Mutating an antibody Fv against peptidyl-tRNA hydrolase

The antibody covered a patch of peptidyl-tRNA hydrolase made of helical surface rich in charged side chains, two glycine-containing loops and an adjoining strand. Structures and binding outcomes here were all computed, and none was checked by experiment.

Target: MSTKQAVVVRTDLGMGTGKLAAQVAHASLSAYEDTGAKTRRAWKGEGQTKVVLKAAGESQVFELADRAGREGLPHAVIRDAGRTQLDSGTVTTLAVGPGEESTVDKVTGDLSLY

Starting Fv: VH: QVQLVQSGAEVKKPGASVKVSCKASGYTFDDYNINWVRQAPGQGLEWMGWIADPNDPPNYAQKVQGRVTMTADTSTSTAYMDLRSLRSDDTAVYYCARNELPSGGYYYVGMAVWGQGTTVTVSS VL: DIVMTQTPLSLSVTPGQPASISCKSSQSLDLPYRRTKLYWYLQKPGQPPQLLIYEVSKRASGVPDRFSGSGSGTDFTLKISRVEAEDVGIYYCMQNLNNLPTFGQGTKVEIK

The two are predicted to dock like this:
């Protein structure tokens, strides 16, 4: 029985490596801040396992966020602040979890690794 | 049943400290957060801080930052709020409260379980 | 800090009639397609607060369906479709957008 967090990034935006890394970090932290104590403890104790996965666009991010909510998983959708070439409020990333690996996989298991 | 039972009323002078306890029962103490919320006489609710996980550092409201220490003792299932350098405007009822987790869920929703409150009076 | 402003501060309601309480935040509490961390609590006389509504519109366990919440952005509303005697107390909205919760100032509901 293990835990993980899945962070889904939009590959259609052409984010530079630094921006993408920052957006992944925002998503991961935001979802963790909502997470209950038992799950936090398990995930941290198991090394905070993360996978980074691809989404084709905004609609897929929202569908995945909706699935995460139905599965009772913490999740966070991150929007860019507009200080780069992306428009303000552009959806960039979604974190799903941390949570039990099998439950996270129900939401993101069909997605490709980044 | 899930309960939070708080320590009794306190009367303090300005400059003193108070430590309020909150004993949990009916659930696995380590699996939930504890919030502290106060209410001055005739006033609204004011969130003071929380411990999201006994192993995480507490998060405090700006107004009390530097004067408050929130701790948890997992062996006794008890949370503590220690407020120092008391002022007359710290006179309030102090509540502990636990957020709820949805059935089968991994994230907190609102504060659904509350202690009975502890009256702290600060007067010269 | 995000300031939460409730109106009205006091309501007198005839039993069986509806009541509506407004809560406005100093900044938007949500983005589209995210959980909005907006909550409603009731504090009955002499009691600790009790959770009524979480995430804008979801009723807490045991809360009757005459309580409903709605809203988005900066504007949120709690409605009681038919006020009953046990609904007397002070109603608070609360936000938790950035894990620094703040409450509105409260709305006292009385039976007329």
């Amino acid at each position: 029985m293990s835990t993980k967090q899945a962070v889904v990034v939009r590959t259609d935006l052409g984010m530079g490596t630094g921006k993408l890394a920052a957006q992944v970090a925002h998503a991961s932290l935001s979802a963790y801040e909502d997470t209950g104590a038992k799950t936090r403890r398990a995930w941290k104790g198991e090394g905070q396992t993360k996978v980074v996965l691809k989404a084709a666009g905004e609609s897929q991010v929202f569908e995945l966020a909706d699935r995460a909510g139905r599965e009772g998983l913490p999740h966070a959708v991150i929007r860019d602040a507009g200080r780069t070439q992306l428009d303000s409020g552009t959806v960039t990333t979604l974190a799903v979890g941390p949570g039990e690996e099998s439950t996270v996989d129900k939401v993101t298991g069909d997605l490709s690794l980044y | 049943q899930v309960q939070l039972v708080q320590s009794g009323a306190e009367v303090k002078k300005p400059g003193a400290s108070v430590k309020v306890s909150c004993k949990a029962s009916g659930y696995t103490f380590d699996d939930y957060n504890i919030n502290w919320v106060r209410q001055a006489p005739g006033q609204g609710l004011e969130w003071m801080g929380w411990i999201a996980d006994p192993n995480d550092p507490p998060n405090y409201a700006q107004k009390v930052q530097g004067r408050v220490t929130m701790t948890a003792d997992t062996s006794t299932s008890t949370a503590y709020m220690d407020l120092r350098s008391l002022r007359s405007d710290d006179t309030a009822v102090y509540y502990c409260a636990r957020n709820e987790l949805p059935s089968g869920g991994y994230y907190y929703v609102g504060m659904a379980v509350w202690g009975q409150g502890t009256t702290v009076t600060v007067s010269s | 800090d995000i300031v939460m402003t409730q109106t009205p501060l006091s309501l007198s309601v005839t039993p069986g009639q509806p009541a509506s309480i407004s809560c406005k935040s100093s900044q938007s509490l949500d983005l589209p397609y995210r959980r909005t961390k907006l909550y409603w609590y009731l504090q009955k006389p002499g009691q600790p607060p009790q959770l009524l509504i979480y995430e804008v519109s979801k009723r807490a366990s045991g809360v009757p369906d005459r309580f409903s919440g709605s809203g988005s952005g900066t504007d949120f509303t709690l409605k009681i479709s038919r006020v009953e005697a046990e609904d007397v107390g002070i109603y608070y909205c609360m936000q938790n957008l950035n894990n620094l919760p703040t409450f509105g100032q409260g709305t006292k509901v009385e039976i007329k």

Numbering is sequential along each chain, with no antibody scheme. Binder residues are labelled heavy-chain or light-chain, and unlabelled contact partners belong to the target. Each mutant was compared with the template, the best design up to that point.

The first mutant changed heavy-chain L to G at position 101 and G to N at position 105, plus light-chain R to K at position 34. The old residues only grazed target G36, G72 and V77, respectively. Binding was predicted to weaken. No reliable pose emerged, and such faint contacts did not explain why.

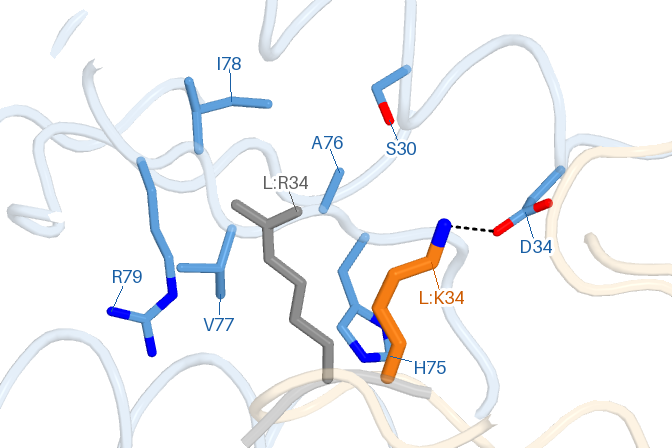
Light-chain R to K at position 34 near target D34 and H75 to R79, with the old side chain gray, the new orange and the target blue. Only one of the repeated predictions is pictured each time, with dashes for its possible hydrogen bonds; the discussion ignores those that don't recur across predictions.

Heavy-chain D to E at position 30 came with G to V at position 104. The aspartate had made a backbone hydrogen bond to target R41, while the glycine brushed E71. The pair was predicted to weaken binding. The pose became uncertain, possibly because branched valine restricted a loop that needed glycine's flexibility.

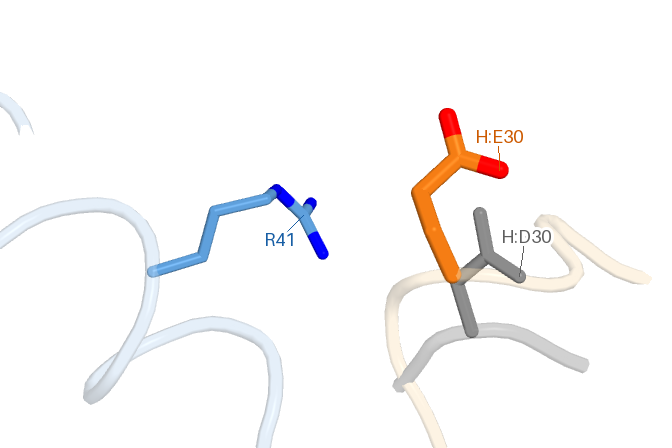
Heavy-chain D to E at position 30 beside target R41.

Next came heavy-chain D to F at position 53 and Y to A at position 108. The aspartate had packed against target A37 and paired with K44; the tyrosine had covered T35 and G36 and hydrogen-bonded to the A37 backbone. Predicted binding weakened. The complex could not be placed confidently, plausibly because a charge partner and a broad ring went together.

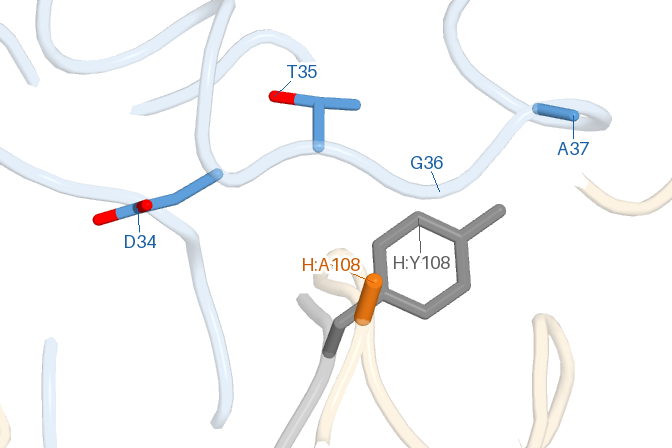
Heavy-chain Y to A at position 108 beside target D34 to A37.

Another mutant combined heavy-chain D to E at position 56 with Y to Q at position 106. The aspartate had bonded to target Y32, R40 and K44. The tyrosine had made backbone hydrogen bonds with G36 and G72, bonded to T103 and packed widely around P74. This was predicted to strengthen binding and became the template. Glutamate kept all three partners, perhaps reaching them more comfortably. Glutamine kept the backbone bonds and P74 contact and hydrogen-bonded to T39, while light-chain R34 gained a salt bridge to D66.

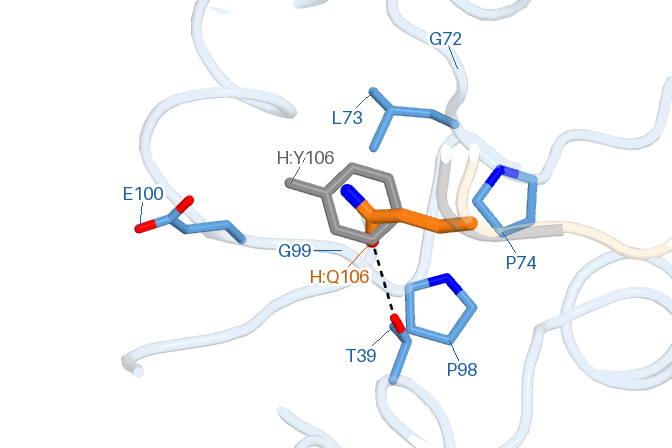
Heavy-chain Y to Q at position 106 among target T39, G72, P74 and E100.

The heavy chain then took D to S at position 30, D to A at position 53 and E to K at position 56. These acids had faced target R40, R41 and K44. Binding was predicted to weaken sharply. No dependable pose remained, probably because the mutations removed negative charge and pointed a lysine at a positive helix.

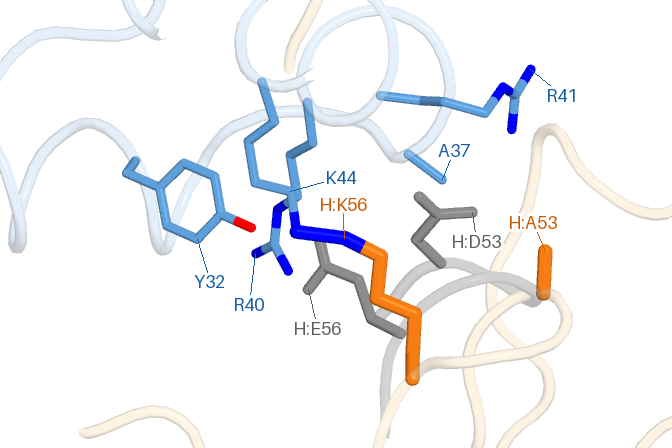
Heavy-chain E to K at position 56 and D to A at position 53 near target R40, R41 and K44.

Heavy-chain N to Y at position 55 was paired with light-chain P to D at position 32. The asparagine had scarcely reached target R41, whereas the proline packed against F62, V77 and R79. The prediction was stronger binding, so both were kept. Tyrosine now lay against R41, and aromatic rings often suit arginine's flat end. The aspartate only skimmed A76 and V77, so its contacts showed no obvious benefit.

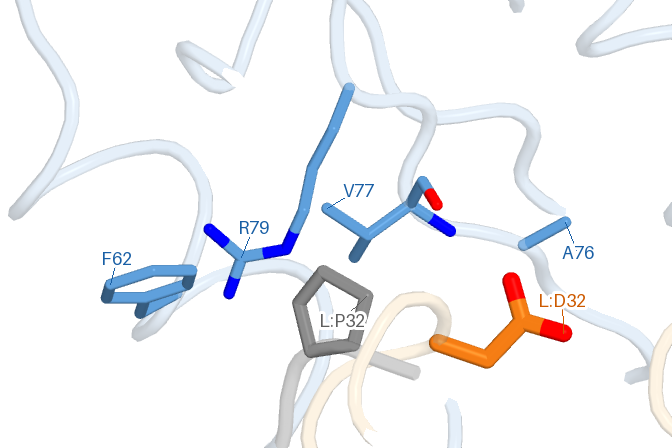
Light-chain P to D at position 32 near target F62, V77 and R79.

Heavy-chain E to D at position 56 followed, with Y to F at position 108. The glutamate had both bonded to and packed against target Y32 and R40, and paired with K44. The tyrosine had hydrogen-bonded to the D34 and A37 backbones. A large weakening of binding was predicted. Aspartate kept its polar bonds but lost the packing, and heavy-chain D53 slipped off A37. Phenylalanine still covered the loop but made neither hydrogen bond, suggesting that the hydroxyl helped seat the ring.

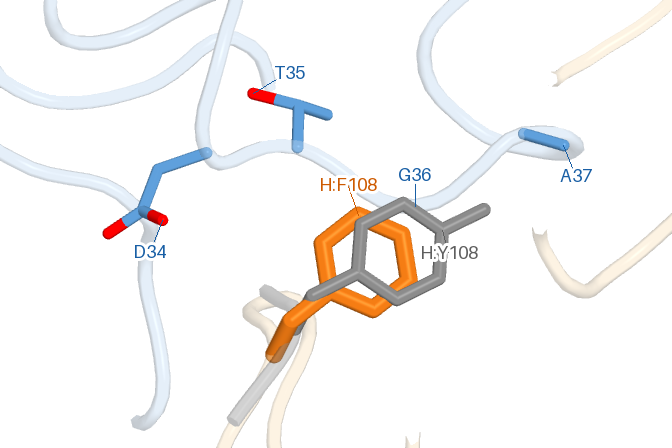
Heavy-chain Y to F at position 108 against target D34 to A37.

The next mutant carried heavy-chain A to Q at position 52 and G to S at position 105. Alanine had lightly touched target A37 and R40, and glycine G72. Together they were predicted to strengthen binding and were carried forward. Glutamine reached the E33 backbone with a hydrogen bond and packed on R40, a likely source of the gain, as serine still only grazed G72. Heavy-chain L101, Y107 and Y108 also gained packing.

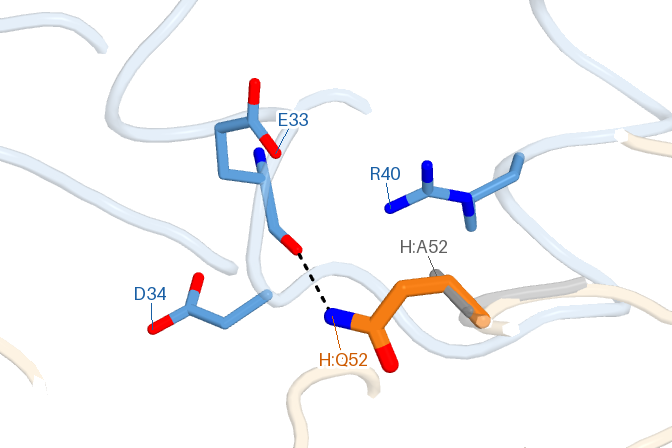
Heavy-chain A to Q at position 52 near target E33, D34 and R40.

Heavy-chain Y to I at position 32 and P to A at position 54 were combined with light-chain L to F at position 31. The heavy-chain pair had sat loosely by target A37, and the leucine by V77 and R79. Predicted binding came out far weaker. There was no trustworthy pose, and the contacts gave no explanation, though the proline may have held its loop in shape.

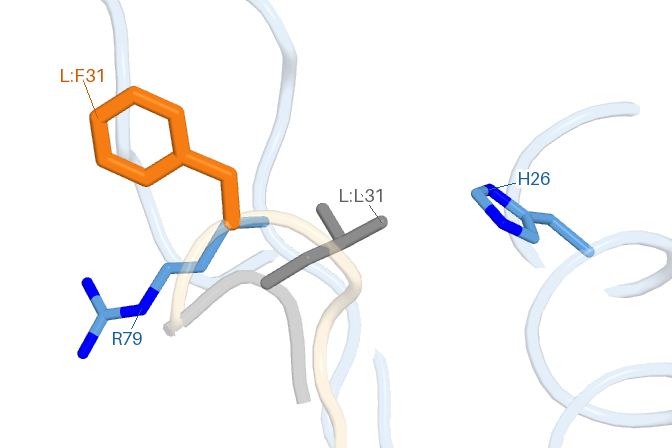
Light-chain L to F at position 31, overlaid on the template's pose, near target H26 and R79.

Then came heavy-chain D to H at position 53 and Y to N at position 107. The aspartate had paired with target R41, and the tyrosine had spanned D34 and G72 through H75. These were predicted to weaken binding greatly. Histidine found no stable partner, asparagine touched only P74, and heavy-chain Q52 lost its bond to E33. The small amide presumably could not bridge both loops.

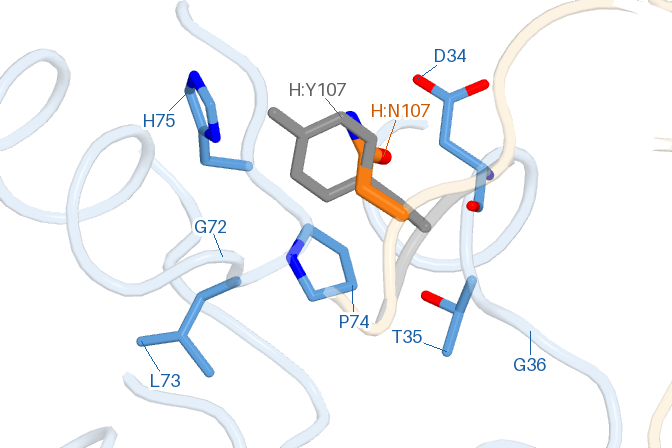
Heavy-chain Y to N at position 107 between target D34 and G72 to H75.

Heavy-chain S to V at position 105, a residue just brushing target G72, went with light-chain R to Y at position 35, where arginine paired with D34 and packed against H75. Much weaker binding was predicted. The pose was unresolved; tyrosine could not supply the positive charge, which may have been the cause.

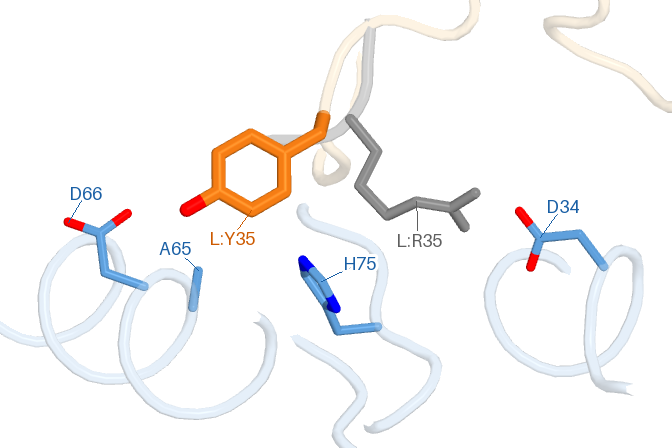
Light-chain R to Y at position 35, overlaid on the template's pose, near target D34 and H75.

Heavy-chain Y to F at position 108 returned alongside light-chain R to P at position 35. Both old residues had gripped target D34, through its backbone and its charge, respectively. Binding was predicted to weaken severely. No convincing pose formed, consistent with losing a hydroxyl and a salt bridge around the same loop.

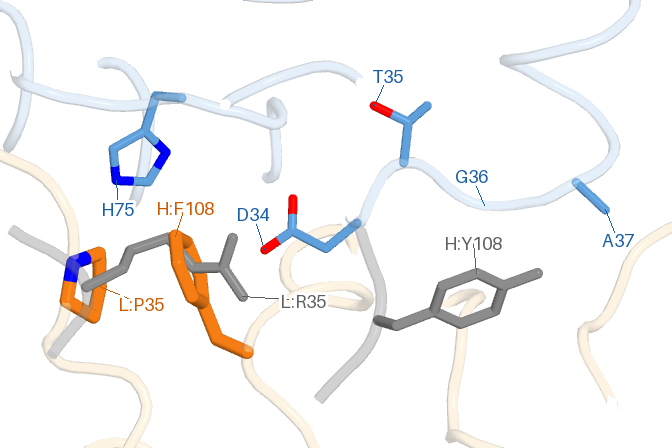
Heavy-chain Y to F at position 108 and light-chain R to P at position 35, overlaid on the template's pose, near target D34 to A37 and H75.

Heavy-chain Q to V at position 52 accompanied light-chain D to P at position 32. Glutamine had bonded to the target E33 backbone, and aspartate had skimmed H75 to V77. The mutant was predicted to weaken binding substantially. Valine packed on A37 and R40 and proline regained its old contacts, but the E33 bond and some CDR-H3 packing disappeared. Added hydrophobic contact apparently did not compensate.

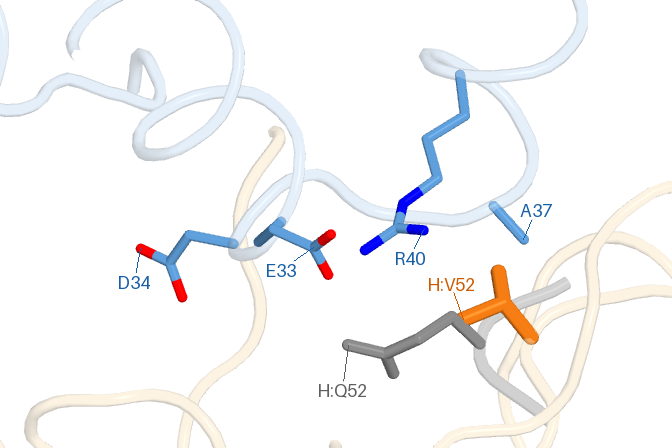
Heavy-chain Q to V at position 52 near target E33, A37 and R40.

Heavy-chain Y to H at position 107 was tried with light-chain L to F at position 31. The tyrosine had bridged the two target loops, while the leucine was marginal to V77 and R79. Predicted binding weakened steeply. With no credible pose, one could only suspect that histidine, like asparagine, was too small and polar.

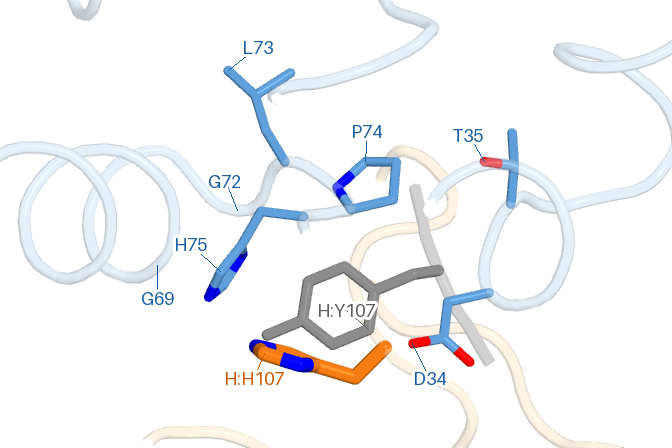
Heavy-chain Y to H at position 107 near target D34 and G72 to H75.

Heavy-chain Q to Y at position 106 was joined by light-chain L to F at position 31 and R to K at position 34. Glutamine had bonded to target G36, G72 and T39, leucine had grazed the strand, and arginine had paired with D66. The trio was predicted to strengthen binding and became the template. Tyrosine kept only the backbone bonds, phenylalanine packed against I78, and lysine retained D66. Light-chain Y33 gained A65 and D66, although heavy-chain D31 lost its R41 salt bridge. Better light-chain packing may have been responsible. Both light-chain mutations had appeared in weaker mutants, so their effects probably depended on context or had been masked.

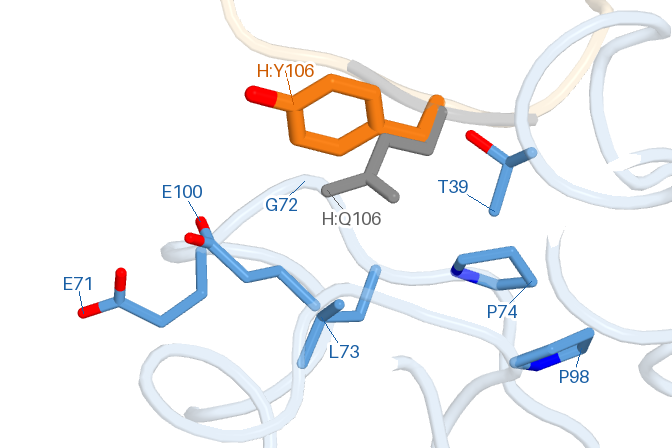
Heavy-chain Q to Y at position 106 near target T39, G72 and P74.

Heavy-chain S to E at position 105, again beside target G72, came with light-chain R to V at position 35. That arginine had paired with D34 and hydrogen-bonded to the H75 backbone. Binding was predicted to weaken considerably. Glutamate packed against G72, but valine hardly reached H75, and heavy-chain L101 and Y108 lost packing. Losing the arginine's two polar links seemed the likeliest reason.

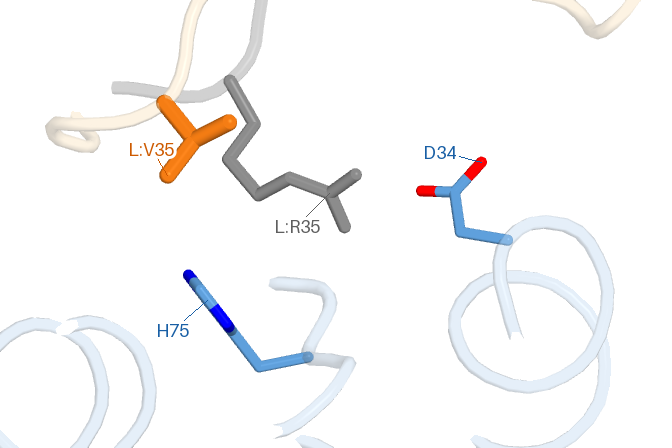
Light-chain R to V at position 35 near target D34 and H75.

The best design overall, with a confidently modelled interface and far stronger predicted binding than the start, was: VH: QVQLVQSGAEVKKPGASVKVSCKASGYTFDDYNINWVRQAPGQGLEWMGWIQDPYEPPNYAQKVQGRVTMTADTSTSTAYMDLRSLRSDDTAVYYCARNELPSGSYYYVGMAVWGQGTTVTVSS VL: DIVMTQTPLSLSVTPGQPASISCKSSQSLDFDYKRTKLYWYLQKPGQPPQLLIYEVSKRASGVPDRFSGSGSGTDFTLKISRVEAEDVGIYYCMQNLNNLPTFGQGTKVEIK

It retained heavy-chain Q52, Y55, E56 and S105 and light-chain F31, D32 and K34, with heavy-chain position 106 back at tyrosine.

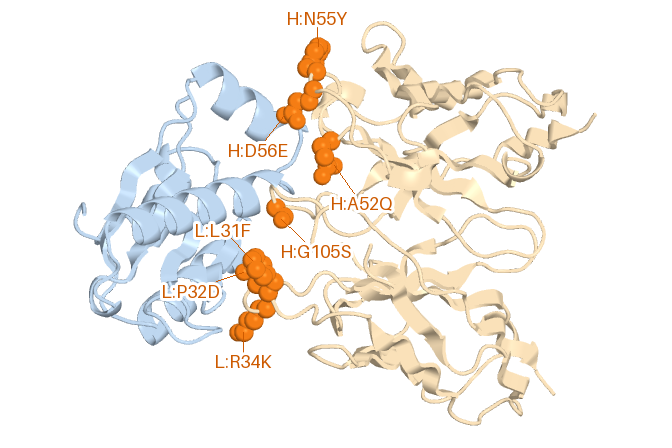
The final complex, with the target pale blue, the binder pale orange and side chains differing from the start as orange spheres.

Because mutations always came in groups, individual roles remained inferences. The predictions favored acids at heavy-chain positions 53 and 56 facing target R40, R41 and K44, with glutamine at 52 reaching the E33 backbone and tyrosine at 55 against R41. They favored tyrosines at heavy-chain 107 and 108 across the two target loops, while 106 bonded through its backbone as either tyrosine or glutamine. On the light chain, they favored R35 and K37 against target D34, a positive residue at 34 against D66, and aromatics at 31 and 33 along the strand and neighboring helix. The things to avoid, by these predictions, were removing or reversing those charges, shrinking heavy-chain Y107, stripping the hydroxyl from heavy-chain Y108 and trading polar anchors for plain hydrophobic contact.